Designing a minibinder against a Bacillaceae GGDEF domain-containing protein

The surface this binder covers is a largely nonpolar stretch of helices, together with an exposed strand edge and a neighbouring hydrophobic patch bordered by polar loops. It belongs to a GGDEF domain-containing protein from Bacillaceae, and the binder is a 65-residue miniprotein that meets it with strands, loops and a helix. All structures and outcomes here are computed predictions, so experiments might show something different.

Target sequence: MPLTEKANIGSYLGVPVFYQNGEVYGTLCAMDSKPSTYSPEAVKALENLSQLFAYVLDLEAKATKDQLTGLYNRHFLYQLFDEKITLDKTAKGTLMFLDLDGFKAVNDKYGHELGDIVLKEVAHRIRKCLPENGIGVRLGGDEFVLLFPELANKNKIEQHAREILEIMSSWQIYEHQLALSTSIGITIYPEDETRIRTLLKYADAAMYQAKEHGKNCYRFF

Starting binder: MLILYIERKGFFYYLELEYEGLKVVVRLPITIDIEKIIELIAKLEGKKYKIIKDEDGRYIVIFED

Backbone model:
């Protein structure tokens, strides 16, 4: 995503830089401080460096992204916590564990191709709900994790959870009206736990309670 | 002069690489080894570097001959 679209910077001249699969990852740009005096050496240097970043990001994505949805995978979630978040004494945030209510029935009735379309649409909606610095993860099947950094205020957490429930409550794929919703389990770190595997166990237990209370709702651990 | 600005927000590094007014802006997850990225840039450009922390807590990497 080009950062300059949100920065409201003055004059801008940019060249998009692409992943090997054609997606944009960044922009080679000029700012208005000296717009007309770029040397060919500077342009070539930044083009070469942009290609280095494209290569690094492409390799990273192959190891850390879910190939169906483009969300991060389970391995990335473990790496992020094990190597960074759990070791950071100042880290705080919220983990939400999501499960799609009725997803098995969709696969059984309409086949796995339609189920895959549903999963891609879940990922699309997740991206709309996440703040810029948040992360969406697909663990596998119909299970997803959302990470909200710095979020520990219960009222704001509940606001995010209600927004997720609402955006996941209405389903039309082609001519099919699907009976889908989500059940959400919520944990807060470091208050509930700091280790990712325990946070996930706690959030999974909370999510199970949401299912027992009628689905399409959330529960804190 | 090639300058790299690095800021961490949440789970991401925000990198701005600047050369004579031209910029490349990139977002990388914090799981990426940023020191290795700095070393790769230095090798690609044939330059040494030094790291400065500014008043706002951003890291500034200056690549020099």
């Amino acid at each position: 995503m080009p950062l300059t679209e949100k920065a409201n910077i003055g004059s801008y001249l940019g060249v998009p830089v692409f992943y090997q699969n054609g997606e944009v990852y960044g922009t080679l740009c000029a700012m208005d401080s000296k717009p007309s005096t770029y040397s060919p050496e500077a342009v070539k240097a930044l083009e070469n460096l942009s290609q280095l970043f494209a290569y690094v990001l492409d390799l990273e994505a192959k190891a850390t992204k879910d190939q169906l949805t483009g969300l991060y995978n389970r391995h990335f979630l473990y790496q992020l916590f094990d190597e960074k978040i759990t070791l950071d004494k100042t880290a705080k945030g919220t983990l939400m564990f999501l499960d799609l209510d009725g997803f098995k029935a969709v696969n059984d009735k309409y086949g796995h191709e339609l189920g895959d379309i549903v999963l891609k649409e879940v990922a699309h909606r997740i991206r709309k709900c996440l703040p810029e610095n948040g992360i969406g993860v697909r663990l596998g099947g119909d299970e997803f994790v959302l990470l909200f950094p710095e979020l520990a205020n219960k009222n704001k957490i509940e606001q995010h959870a209600r927004e997720i429930l609402e955006i996941m409550s209405s389903w039309q794929i082609y001519e099919h009206q699907l009976a889908l919703s989500t059940s959400i389990g919520i944990t807060i770190y470091p208050e509930d736990e700091t280790r990712i595997r325990t946070l996930l166990k706690y959030a999974d237990a909370a999510m199970y309670q949401a299912k027992e209370h009628g689905k399409n709702c959330y529960r804190f651990f | 002069m090639l300058i790299l600005y690095i800021e961490r927000k949440g789970f991401f590094y925000y990198l701005e690489l600047e050369y004579e007014g031209l910029k490349v802006v990139v977002r990388l997850p914090i799981t990426i080894d940023i020191e290795k990225i700095i070393e790769l840039i230095a090798k690609l450009e044939g330059k040494k570097y030094k790291i400065i922390k500014d008043e706002d807590g951003r890291y500034i990497v200056i690549f020099e001959d």

Each trial makes one or more swaps in the parent sequence, meaning the best binder so far, and is compared with it.

What happens with Y14->F and R27->K, in the binder's second and third strands? The design ranks about the same, and the parent sequence stays. Without its hydroxyl, the ring at 14 rests against target E132, which it only grazed before. Lysine keeps arginine's hydrogen bond to the E132 backbone, while binder G21 loses its backbone bond to target M31.

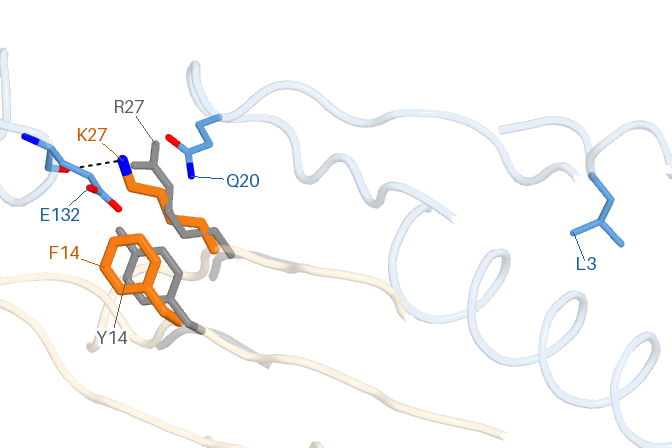
R27->K and Y14->F, with old side chains in gray, new ones in orange and target L3, Q20 and E132 in blue. Here and below, any dashes link polar atoms that lie close in one sampled model; some don't hold up in repeat predictions, and the text doesn't count them.

How do the loop swaps G10->L, F11->E and E20->M fare? They give a poorer predicted binder and are dropped. Binder F11 nestles among target L80, I85, I135, L147 and P149, whereas glutamate only brushes N133. Methionine at 20 gives up a hydrogen bond to target S39 and lies against E41 and A45, leucine at 10 makes little contact, and the whole binder shifts. A charge probably suits the hydrophobic patch badly, but this trial cannot separate the swaps.

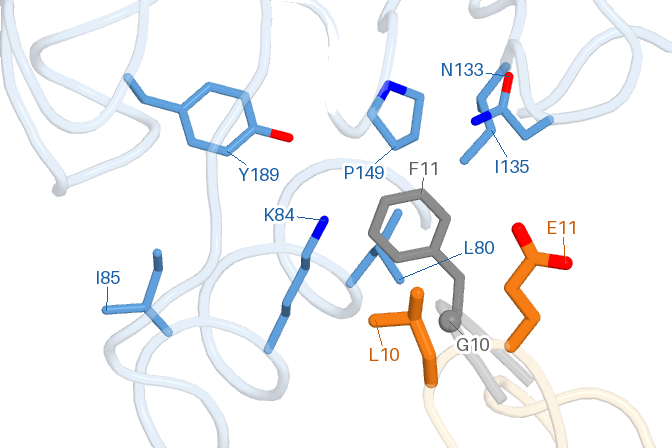
F11->E and G10->L, with target residues including L80, I85, N133, I135 and P149.

What do L28->M and I52->S do in the third and fourth strands? The pair ranks better and enters the parent sequence. Methionine keeps leucine's contact with target L57 and also reaches F53, although binder I37 loses F53 and binder L44 loses target N48. Position 52 has no lasting target contact either way. The flexible methionine is therefore the likelier contributor, though it is not tested alone.

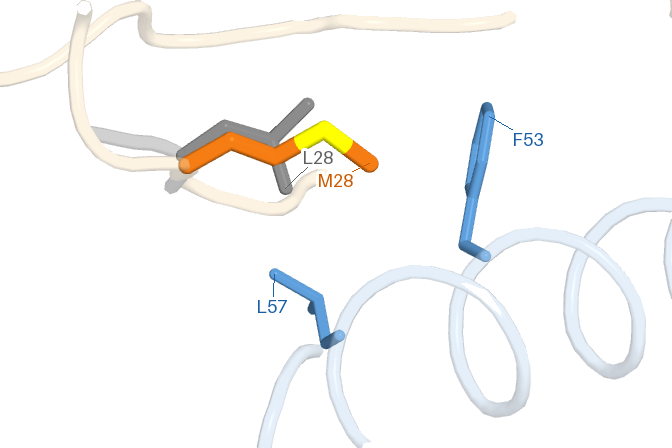
L28->M beside target F53 and L57.

What comes of F11->W, in the loop before the second strand? Predicted affinity is lower, so phenylalanine stays. Tryptophan still meets target L80, I85, I135 and P149 but loses L147, suggesting that the larger ring fits this patch less well.

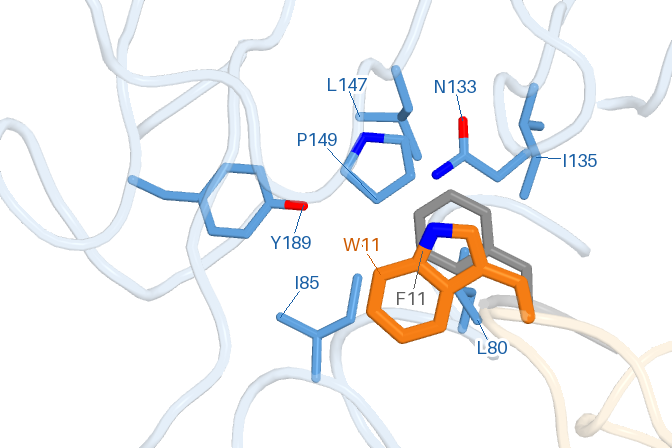
F11->W among target residues including L80, I85, I135, L147 and P149.

How does the binder respond to V24->A in the third strand and I32->R in the following loop? It scores far below the parent sequence, and neither swap is kept. Valine touches target L28, L46 and F53, while alanine reaches only L28. Binder M28, I37 and E45 also lose contacts along the target helix. Arginine adds a salt bridge to target E60, which isoleucine simply lay against. Lost nonpolar packing plausibly drives the drop, but either swap could contribute.

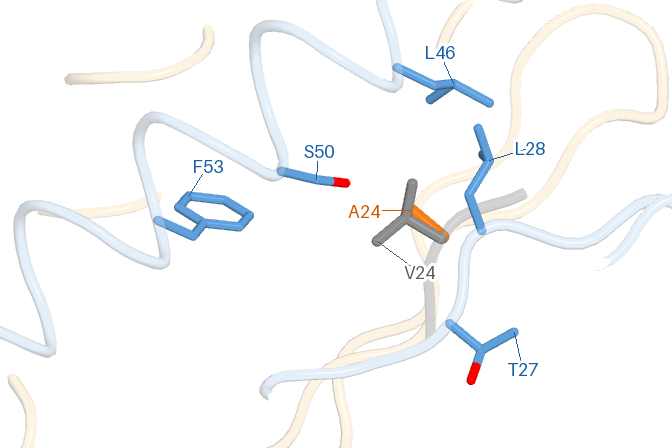
V24->A with target T27, L28, L46, S50 and F53.

What is the effect of Y13->F in the second strand? Predicted affinity is about unchanged, and tyrosine stays. It only skims target K84, and phenylalanine has no stable contact, so the hydroxyl seems to matter little.

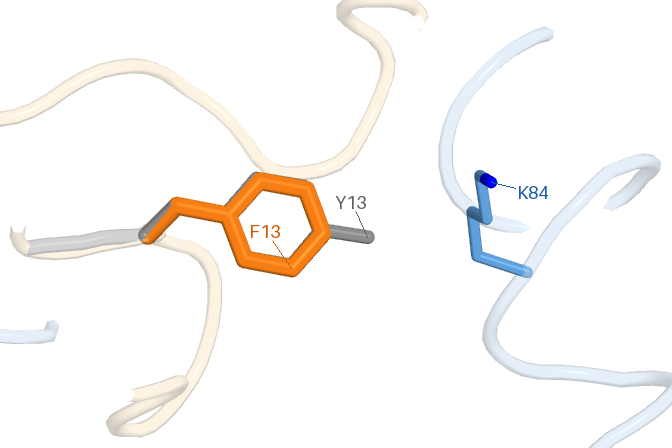
Y13->F near target K84.

And K23->V, in the third strand? It ranks level with the parent sequence and is not adopted. Lysine's packing against target C29 and M31 disappears, but the hydrogen bond to C29 remains, as it runs between backbones and needs no particular side chain.

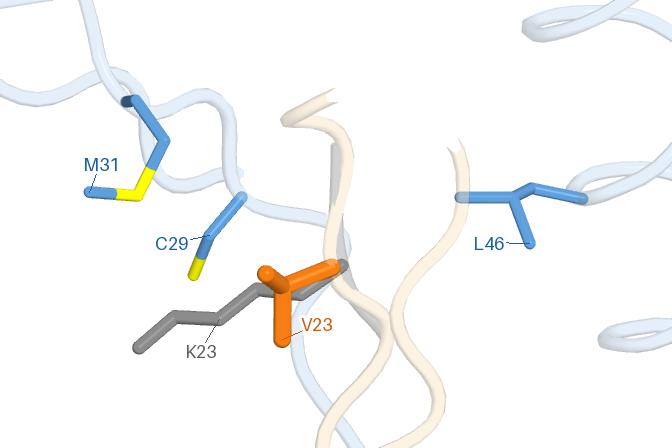
K23->V with target C29, M31 and L46.

What does the loop swap G10->H bring? The design scores about the same, so glycine stays. Histidine settles against target N133, P149 and E150, where glycine hardly reached N133 and P149. The added contact brings no evident predicted benefit.

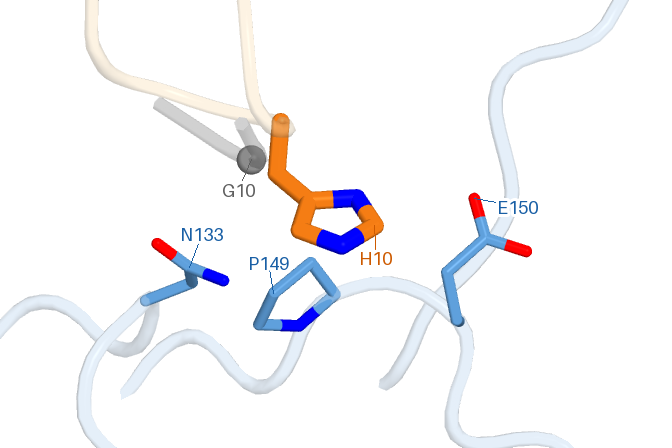
G10->H beside target N133, P149 and E150.

How does K23->S compare? It is predicted to bind about as well, and the parent sequence is unchanged. Like valine, serine sheds the packing against target C29 and M31 and keeps the backbone bond to C29, suggesting that strand pairing is this position's main job.

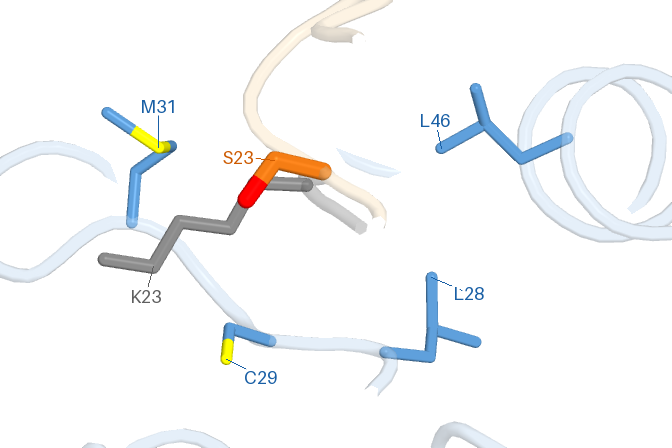
K23->S with target L28, C29, M31 and L46.

What if K23->V comes with the helix swaps I41->V and L44->K? This is a better predicted binder, and all three carry forward. Here V23 retains both the backbone bond and the packing against target C29 and M31. V41 touches target L49 and F53 as isoleucine did, and position 44 moves from target L52 to L49. Binder I37 regains target F53, while binder L40 leaves L52. Since K23->V alone made little difference, the gain probably involves the helix swaps, perhaps through a reseating of the helix.

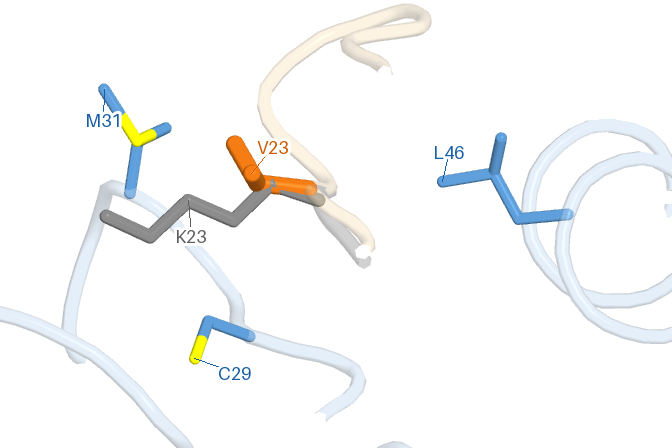
K23->V beside target C29, M31 and L46.

Where does V24->W leave the design? It ranks worse and is set aside. Valine in this parent sequence touches target L28, L46 and S50. Tryptophan loses L46 and adds T27 and F53, and binder V25 also gains T27. Despite the wider contact, the rigid ring may be too bulky between the target's strand and helix.

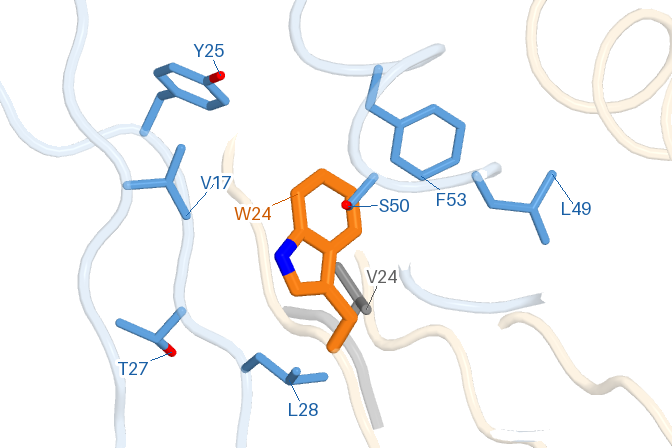
V24->W among target residues including T27, L28, S50 and F53.

What about V24->L? Predicted affinity is higher, and leucine joins the parent sequence. It keeps target L28 and S50 and trades L46 for F53. Tryptophan also reached F53, so that contact alone cannot explain the gain. More likely, leucine fills the space without crowding it.

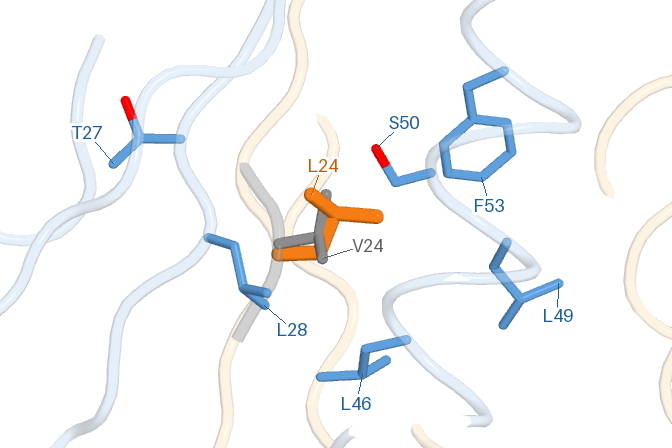
V24->L among target residues including L28, L46, S50 and F53.

What follows from E18->R, a charge reversal in the second strand? The design ranks much as before, and glutamate stays. Glutamate is only marginally in touch with target M31 and arginine finds no regular partner, consistent with a position outside the main interface.

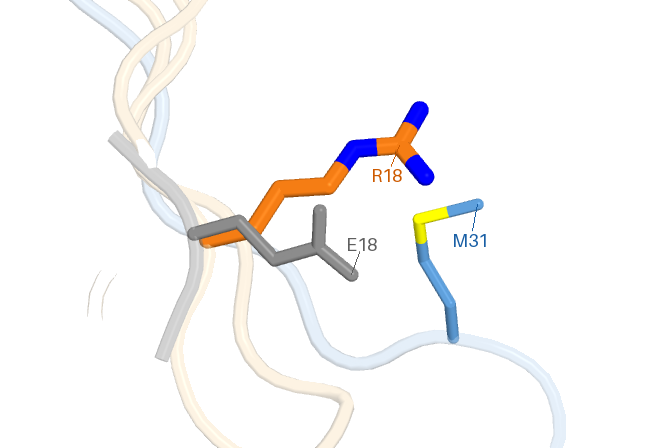
E18->R near target M31.

How do L40->M and E45->M play out in the binder's helix? The design scores on a par with the parent sequence, and neither is kept. M40 leans on target L52 and V56, which leucine scarcely reached, and M45 adds target A45 to the existing L49 contact. Methionine suits these nonpolar neighbours, so the contacts do not explain the lack of gain.

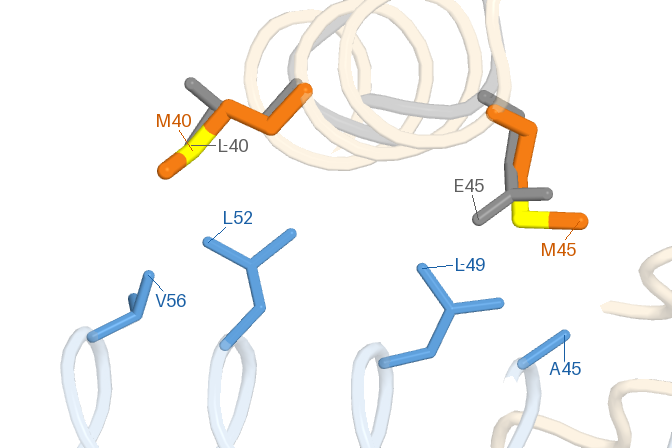
E45->M and L40->M with target A45, L49, L52 and V56.

What results from the strand swaps F12->R, E16->R and L24->I? The design is predicted to bind far worse, and all three are discarded. Binder F12 lies against target N133 and I135, and E16 grazes target L3, but neither arginine holds a contact. Isoleucine at 24 trades target F53 for L46. Also gone are binder R8's salt bridge to target D88, R27's hydrogen bond to E132 and P29's contact with F76. Removing the ring at 12 may loosen that whole side, though no swap is isolated.

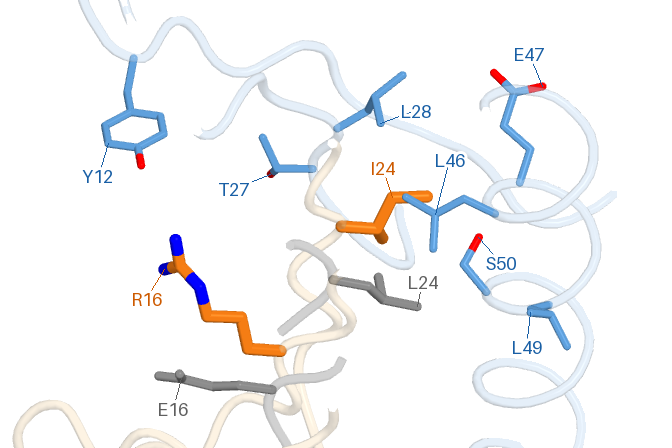
L24->I and E16->R, with target residues including L28, L46 and S50.

Which design comes out best? It carries L28->M, I52->S, K23->V, I41->V, L44->K and V24->L, and it ranks far better than the start, with a confidently predicted interface.

Final binder: MLILYIERKGFFYYLELEYEGLVLVVRMPITIDIEKIIELVAKKEGKKYKISKDEDGRYIVIFED

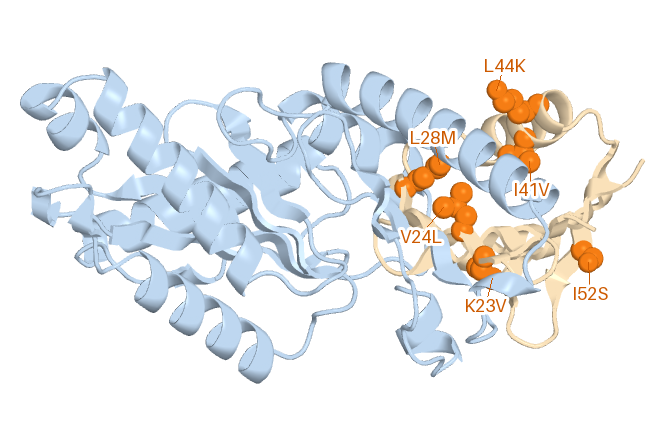
The whole final complex, with the target pale blue, the binder pale orange and side chains that differ from the start as orange spheres.

What does this target want from a binder? The predictions favor a strand that pairs with the target's strand edge, with binder G21, V23 and V25 making backbone bonds to target M31, C29 and T27. Beside it, they favor medium-sized nonpolar side chains: leucine at 24 against target L28 and F53, and probably methionine at 28 against F53 and L57. Binder L17, L22, V26, I37 and V41 extend that nonpolar face.

On the neighbouring patch around target I135, the predictions favor phenylalanine at binder position 11 and, less certainly, at 12. Polar links border the modelled interface, from binder R8, Y14, E20 and R27 to target D88, N133, S39 and E132 respectively, though none is tested alone.

The predictions disfavor tryptophan at binder position 11 or 24. Charges at 11 or 12 and alanine at 24 also look worth avoiding, although that evidence comes from combined swaps. The single swaps at 10, 13, 18 and 23 change little, and extra contact by itself does not reliably raise predicted affinity.